Q: How can a nanobody grip a protein surface made of strands and loops, where nonpolar side chains lie among polar and acidic groups that give up water when covered? The target is a DUF3168 domain-containing protein from Mycoplasmatota, possibly a single domain of it.

Target sequence: MGTKERLTYVYGLLNQVLPGHVHYALYVTDNAEPPFIVYQELSKNPKIYADDSYLVKQVTIQITLVTKTKDTTIESSLEEVLQNAGIDFRMISEYSVIDTGIYRVYEIKMEEIKNEQ

Starting nanobody: QVQLVESGGGSVQAGGSLRLSCAASGQISSFALMGWFRQAPGKEREGVAALVTNVGRRYYADSVKGRFTVSLDNAKNTVYLQMNSLKPEDTALYYCAAPSFSSSYTFDDESYDYWGQGTQVTVSA

Predicted structure:
């Protein structure tokens, strides 16, 4: 699954949680009203090697749920969607910027298999 | 212990531009919020810009909106403040700051725990 397909797939999952309120990458939500979700691919790292080259890369995607106040219903919906899709995820942190909202941060791990060309 | 170091200050004529940098000894992305503050002689320290790091939400003081831009480059572990259309009123010692873990306000300097030493910006008429 290449980068475009992977990001489109993740968008579709997140869009089930907050339809029309999912944004890719930083700096696009300055005027967005919570609740919304931001996601961004952070890294793509080799995981399995053959003959000094990689076969499988591990891709890390950060997903941040932003809510005005603590909202466990939305949090559970997001976690359920990821769990039902079989995506390995971790909640990394949750913090409050009191005048702007609550920021709940997840990391997910996905694999990319090197296509022979 | 987290250390923050500002750089990029200097002297410039009104209308000019400068870019300030803030380097950290730890991962900047682990801070919930990064702030830029400034203090002119004889004045209280005031918030200038703030960035919620993992979503890229940016906040600005009214006096700098449209002229200043805050950003984060995770690969370089550096927060920037791009200052355009500089005015003599922007003359100040500029600080970057970060809160410890938990909660904070964008422009309340008392909610920030880690501070740099500051970099001087001087704008001549």
């Amino acid at each position: 699954m290449g980068t475009k397909e992977r990001l489109t797939y993740v968008y579709g999952l997140l869009n089930q949680v907050l339809p029309g309120h999912v944004h890719y990458a930083l700096y696009v939500t300055d005027n967005a009203e919570p609740p919304f979700i931001v996601y961004q691919e952070l890294s793509k790292n080799p995981k399995i090697y053959a003959d000094d080259s990689y076969l499988v890369k591990q891709v890390t995607i950060q997903i941040t749920l932003v809510t005005k106040t603590k909202d466990t219903t939305i949090e559970s919906s997001l976690e359920e969607v990821l769990q039902n899709a079989g995506i390995d995820f971790r909640m990394i942190s949750e913090y409050s910027v009191i005048d702007t909202g609550i920021y709940r941060v997840y990391e997910i791990k996905m694999e990319e298999i090197k296509n022979e060309q | 212990q987290v250390q923050l170091v500002e750089s990029g200050g200097g002297s410039v004529q009104a209308g000019g531009s400068l870019r300030l940098s803030c380097a950290a000894s730890g991962q900047i992305s682990s801070f919930a919020l990064m702030g830029w503050f400034r203090q002119a002689p004889g004045k209280e320290r005031e918030g200038v810009a703030a960035l919620v790091t993992n979503v890229g939400r940016r906040y600005y003081a009214d006096s700098v909106k449209g002229r200043f831009t805050v950003s984060l480059d995770n690969a370089k572990n550096t927060v920037y403040l791009q200052m355009n259309s500089l005015k003599p009123e922007d003359t100040a010692l500029y600080y970057c700051a970060a809160p410890s873990f938990s909660s904070s306000y964008t422009f309340d300097d008392e909610s920030y725990d880690y501070w740099g030493q500051g970099t001087q910006v001087t704008v001549s008429a």

A: In general, it needs a close fit, with partners for the polar groups it buries. Every gain, loss or lack of change described here is a computed estimate rather than a measurement, as is every structure. Each round starts from the best design so far and is compared with it.

Q: What does Y105I do in the first round?

A: The binder's Tyr105, in CDR3, rests against target Ile98 and Asp99. With isoleucine, predicted affinity decreases. Ile105 only grazes Ile98, binder Thr106 loses its hydrogen bond to Asp99, and some CDR2 packing goes too. The shorter, branched side chain probably cannot replace the ring's broad surface.

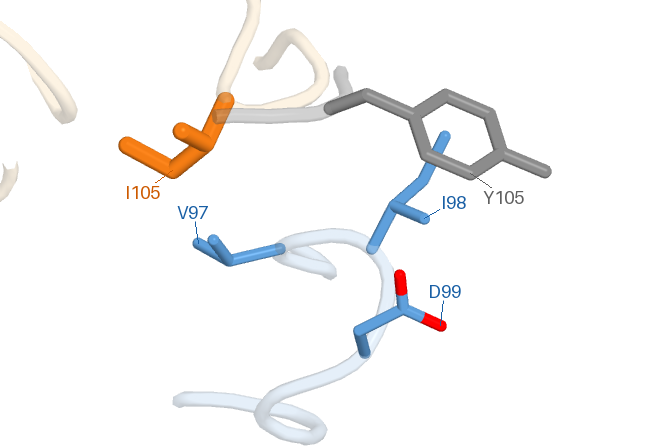
Y105I beside target Val97, Ile98 and Asp99, with the old side chain gray, the new one orange and target residues blue. Dashes in these pictures mark polar contacts in a single prediction; the text follows the consensus of the predictions, so the two can differ.

Q: And Y105G, at the same position?

A: This removes the side chain that meets target Ile98 and Asp99. The variant scores far below the start and has no reliable placement. Lost packing and a floppier loop are both plausible causes.

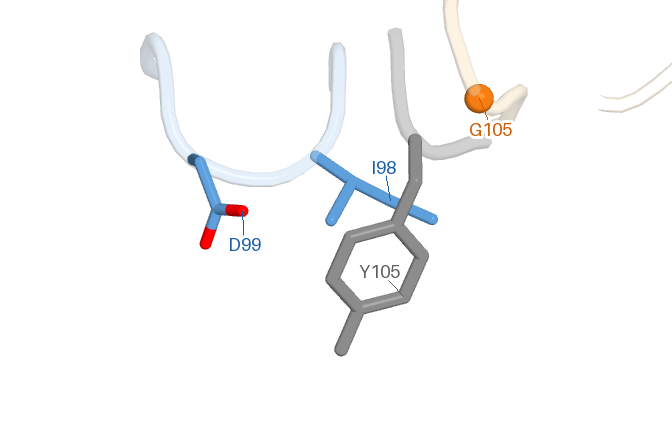
Y105G with target Ile98 and Asp99.

Q: What about G56D, in CDR2?

A: Binder Gly56 brushes target Leu26, Tyr27 and Asp30. The predicted effect is strongly negative. No dependable binding mode emerges; perhaps a side chain lacks room here, or its charge repels Asp30.

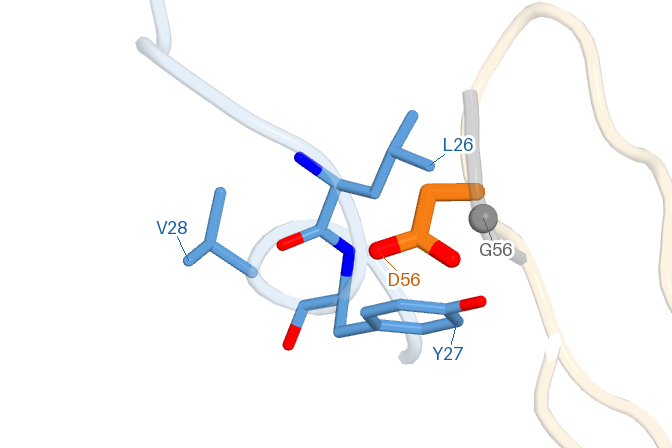
G56D laid onto the earlier design's pose, with target Leu26, Tyr27 and Val28.

Q: How does S104W fare?

A: Ser104 in CDR3 forms backbone-to-backbone hydrogen bonds with target Ser96 and Ile98. Tryptophan is predicted to be very harmful. The resulting complex is uncertain, but the bulky indole may keep the backbones from pairing.

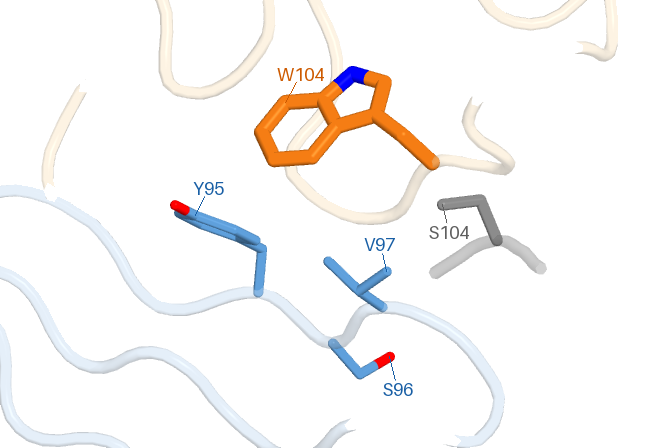
S104W near target Tyr95, Ser96 and Val97.

Q: What happens with V55M?

A: Val55 in CDR2 nestles against target Val38, Thr64 and Tyr103. Predicted affinity decreases sharply, and the binder has no convincing position. Methionine is also nonpolar, so its longer shape is the likely problem.

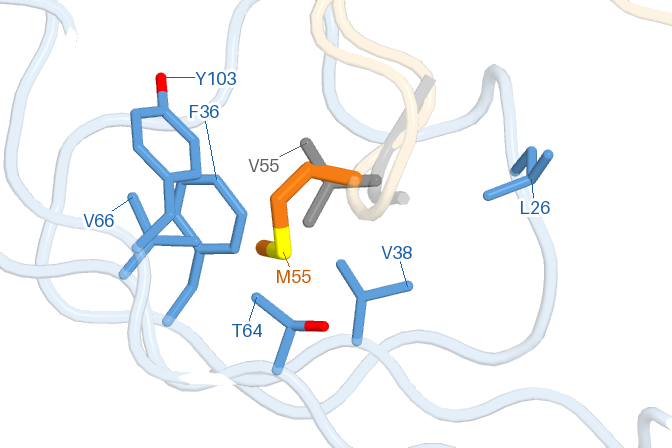
V55M laid onto the earlier design's pose, with target residues including Val38, Thr64 and Tyr103.

Q: And S103F, in CDR3?

A: Binder Ser103 makes only glancing contact with target Ser96 and Ile98. The variant is far inferior by the score, with no trustworthy arrangement. A ring may crowd the neighboring backbone pairing, since light contact need not mean spare room.

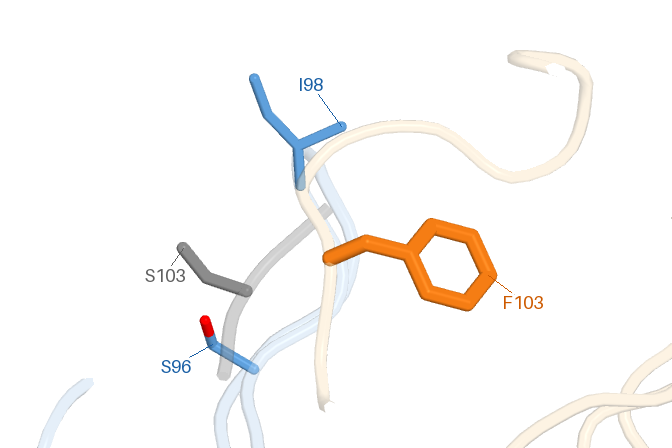
S103F beside target Ser96 and Ile98.

Q: What does Y59Q change?

A: Tyr59 in CDR2 lies against target Thr100. Glutamine has a large negative predicted effect. Its contacts cannot be assigned, but a flexible amide is probably a poor substitute for a flat packing surface.

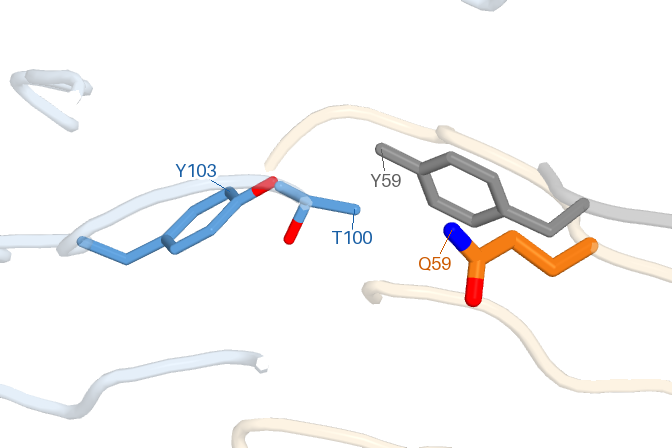
Y59Q with target Thr100 and Tyr103.

Q: What about L33I, in CDR1?

A: Binder Leu33 just grazes target Val97. Predicted affinity increases, and the substitution is carried forward. Ile33 touches Val97 just as lightly, but contacts shift elsewhere. Binder Ser103 replaces Ser102 in backbone pairing with target Ser96, binder Ser104 gains a hydrogen bond to that serine, and binder Tyr105 now meets target Tyr95. Packing is lost between binder Val52 and target Tyr95, and between binder Arg57 and target Phe36. The benefit seems indirect, with the altered branching perhaps settling CDR3 into a different register.

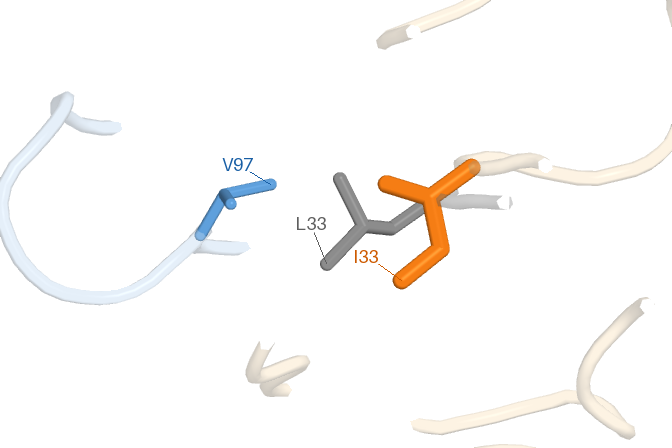
L33I beside target Val97.

Q: How does Y105I behave with Ile33 present?

A: Binder Tyr105 now lies against target Tyr95 and Val97, while its backbone pairs with Ser96 and Ile98. Isoleucine scores far below the best design so far and leaves the binding mode unresolved. The penalty is larger than before, possibly because this position now supplies both packing and backbone pairing.

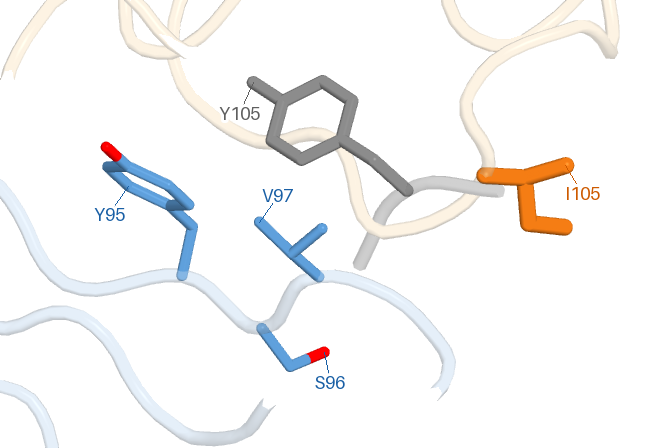
Y105I with target Tyr95, Ser96 and Val97.

Q: And N54D?

A: Asn54 in CDR2 hydrogen-bonds to target Gln62 and Tyr95 and touches Thr64. Aspartate is predicted to be very harmful, with no reliable complex. Although similar in shape, it lacks the amide's hydrogen-bond donor and brings a charge that is probably costly to bury.

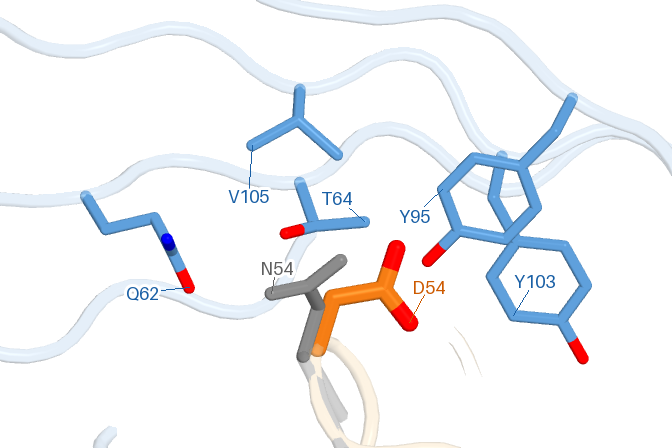
N54D laid onto the earlier design's pose, with target residues including Gln62, Thr64 and Tyr95.

Q: What does T53V do?

A: Thr53 in CDR2 has only slight contact with target Leu26. The variant is superior by the score, so Val53 is kept alongside Ile33. The contacts stay the same and do not explain the gain from swapping a hydroxyl for a methyl group.

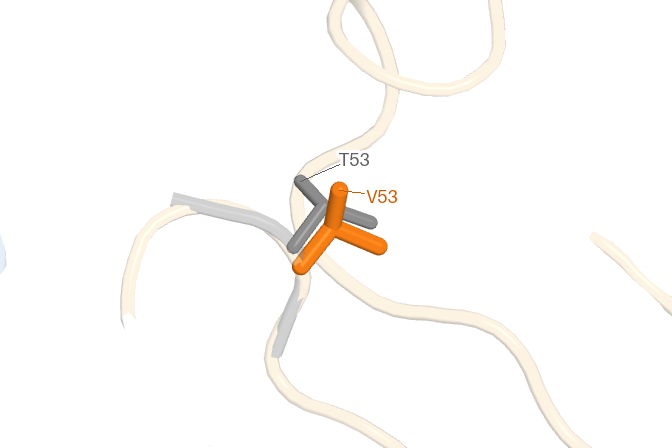
T53V, with no target residue close enough to be drawn.

Q: How about S29L?

A: The binder's Ser29, in CDR1, has no consistent contact with the target. Leucine is predicted to be helpful and joins the best design so far. It reaches target Leu42, while the backbone of binder Val55 gains a hydrogen bond to target Thr29 and binder Arg57 bonds to that threonine's backbone. The added nonpolar contact probably helps and may steady the neighboring loop.

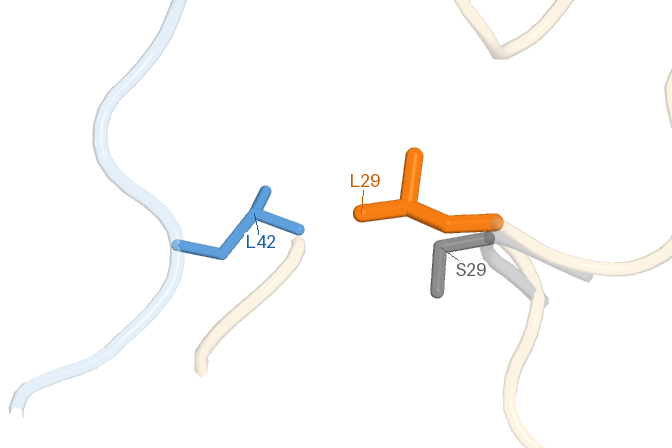
S29L beside target Leu42.

Q: What follows from F107L?

A: Phe107 in CDR3 covers target Val97 and Thr100. Predicted affinity decreases greatly. Leu107 keeps no lasting target contact, and binder Arg57 trades packing against target Asp30 for Phe36. Leucine apparently lacks the reach and flat face to span this patch.

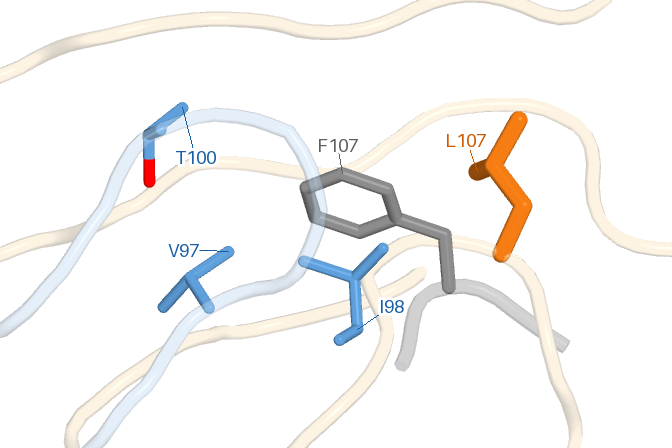
F107L with target Val97, Ile98 and Thr100.

Q: And V55N?

A: Binder Val55 sits against target Val38, Thr64 and Tyr103, with its backbone bonded to Thr29. Asparagine is far inferior by the score, and its placement is uncertain. Together with the methionine result, this suggests that the spot needs a side chain both compact and nonpolar.

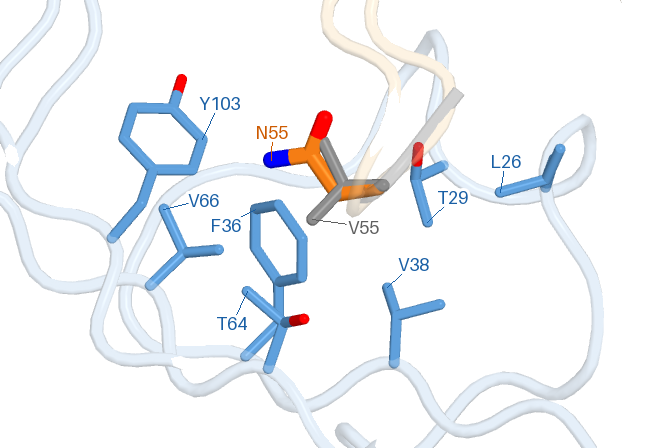
V55N laid onto the earlier design's pose, with target residues including Thr29, Val38, Thr64 and Tyr103.

Q: What does the round with N54Y show?

A: Binder Asn54 bonds to target Gln62 and Tyr95 and fits against target Thr64 and Val105. The predicted effect is strongly negative, without a credible binding geometry. Tyrosine is probably too large; given the aspartate result, a small neutral amide seems to suit this site.

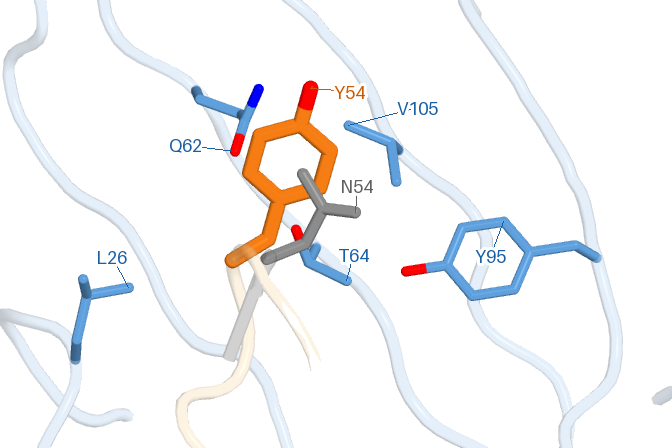
N54Y laid onto the earlier design's pose, with target residues including Gln62, Thr64, Tyr95 and Val105.

Q: How does Y105M fare?

A: Binder Tyr105 still contacts target Tyr95 and Val97 and pairs with the backbone of Ser96 and Ile98. Methionine scores far below it and yields no dependable structure for the complex. With isoleucine and glycine also disfavored, the ring seems important, though no variant separates its role from the hydroxyl's.

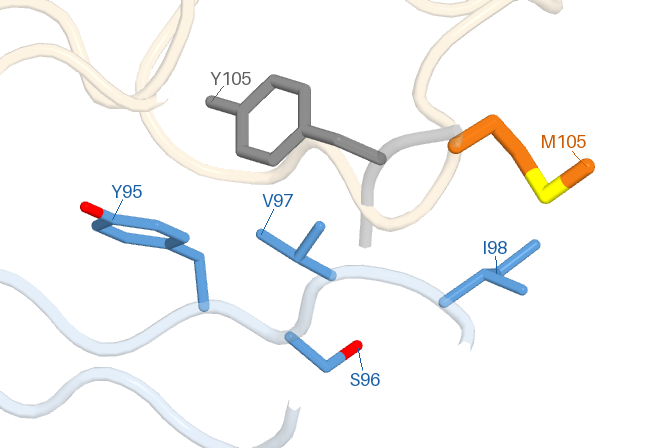
Y105M beside target Tyr95, Ser96, Val97 and Ile98.

Q: What about T106V?

A: Thr106 in CDR3 leans on target Ile98. Predicted affinity decreases steeply, and the binder cannot be placed with confidence. That contact alone does not explain it, since valine is nearly the same shape. The hydroxyl may support the loop's conformation.

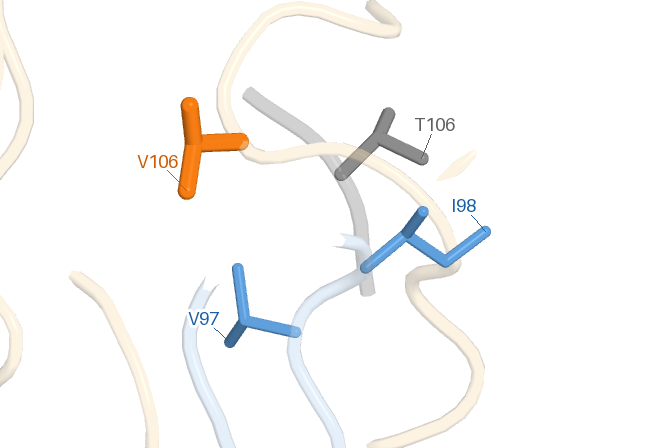
T106V with target Val97 and Ile98.

Q: And A32L?

A: The binder's Ala32, in CDR1, touches target Tyr95. Leucine is predicted to be very harmful. No clear binding mode remains, possibly because a space that accepts a methyl group cannot hold leucine.

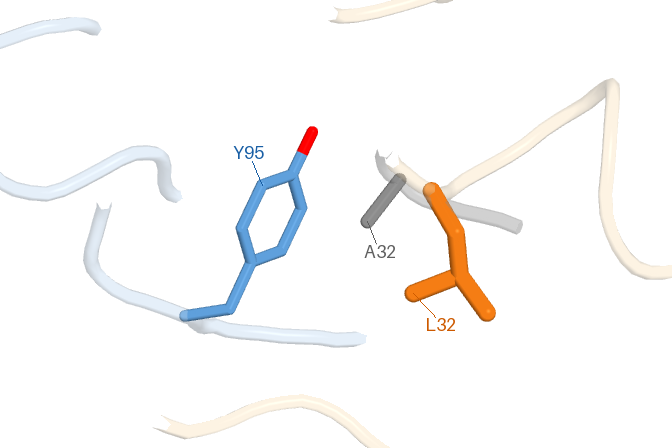
A32L beside target Tyr95.

Q: Which design comes out best overall?

A: It is L33I+T53V+S29L, which scores far above the start. Confidence in its predicted interface is moderate.

Final sequence: QVQLVESGGGSVQAGGSLRLSCAASGQILSFAIMGWFRQAPGKEREGVAALVVNVGRRYYADSVKGRFTVSLDNAKNTVYLQMNSLKPEDTALYYCAAPSFSSSYTFDDESYDYWGQGTQVTVSA

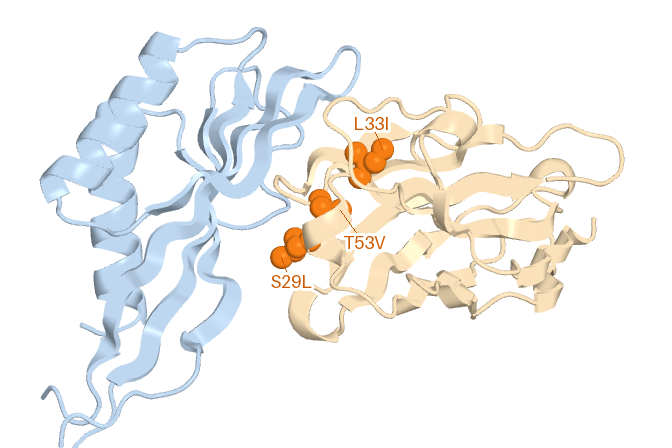
The whole final complex, with the target pale blue, the binder pale orange and the side chains changed by L33I+T53V+S29L as orange spheres.

Q: What does this target want from a binder?

A: The predictions favor a CDR3 whose backbone pairs with target Ser96 and Ile98. On the binder, that goes with small serines at 103 and 104, threonine at 106, and aromatic rings at 105 and 107 that together cover target Tyr95, Val97 and Thr100.

In CDR2, they favor a neutral amide at 54 for target Gln62 and Tyr95, a compact nonpolar side chain at 55, glycine at 56 and tyrosine at 59. Binder Arg57 bonds to the backbone of a target loop, Arg58 forms a salt bridge with target Asp30, and framework Ser71 and Leu72 meet target Tyr27, though no substitution tests these positions.

The predicted gains come at binder positions that begin with little or no contact: leucine at 29 to reach target Leu42, isoleucine at 33 and valine at 53. The predictions argue against added bulk at binder positions 32, 54, 55, 103 and 104, negative charge at 54 or 56, a polar side chain at 55, and removal of the hydroxyl at 106 or the rings at 59, 105 and 107.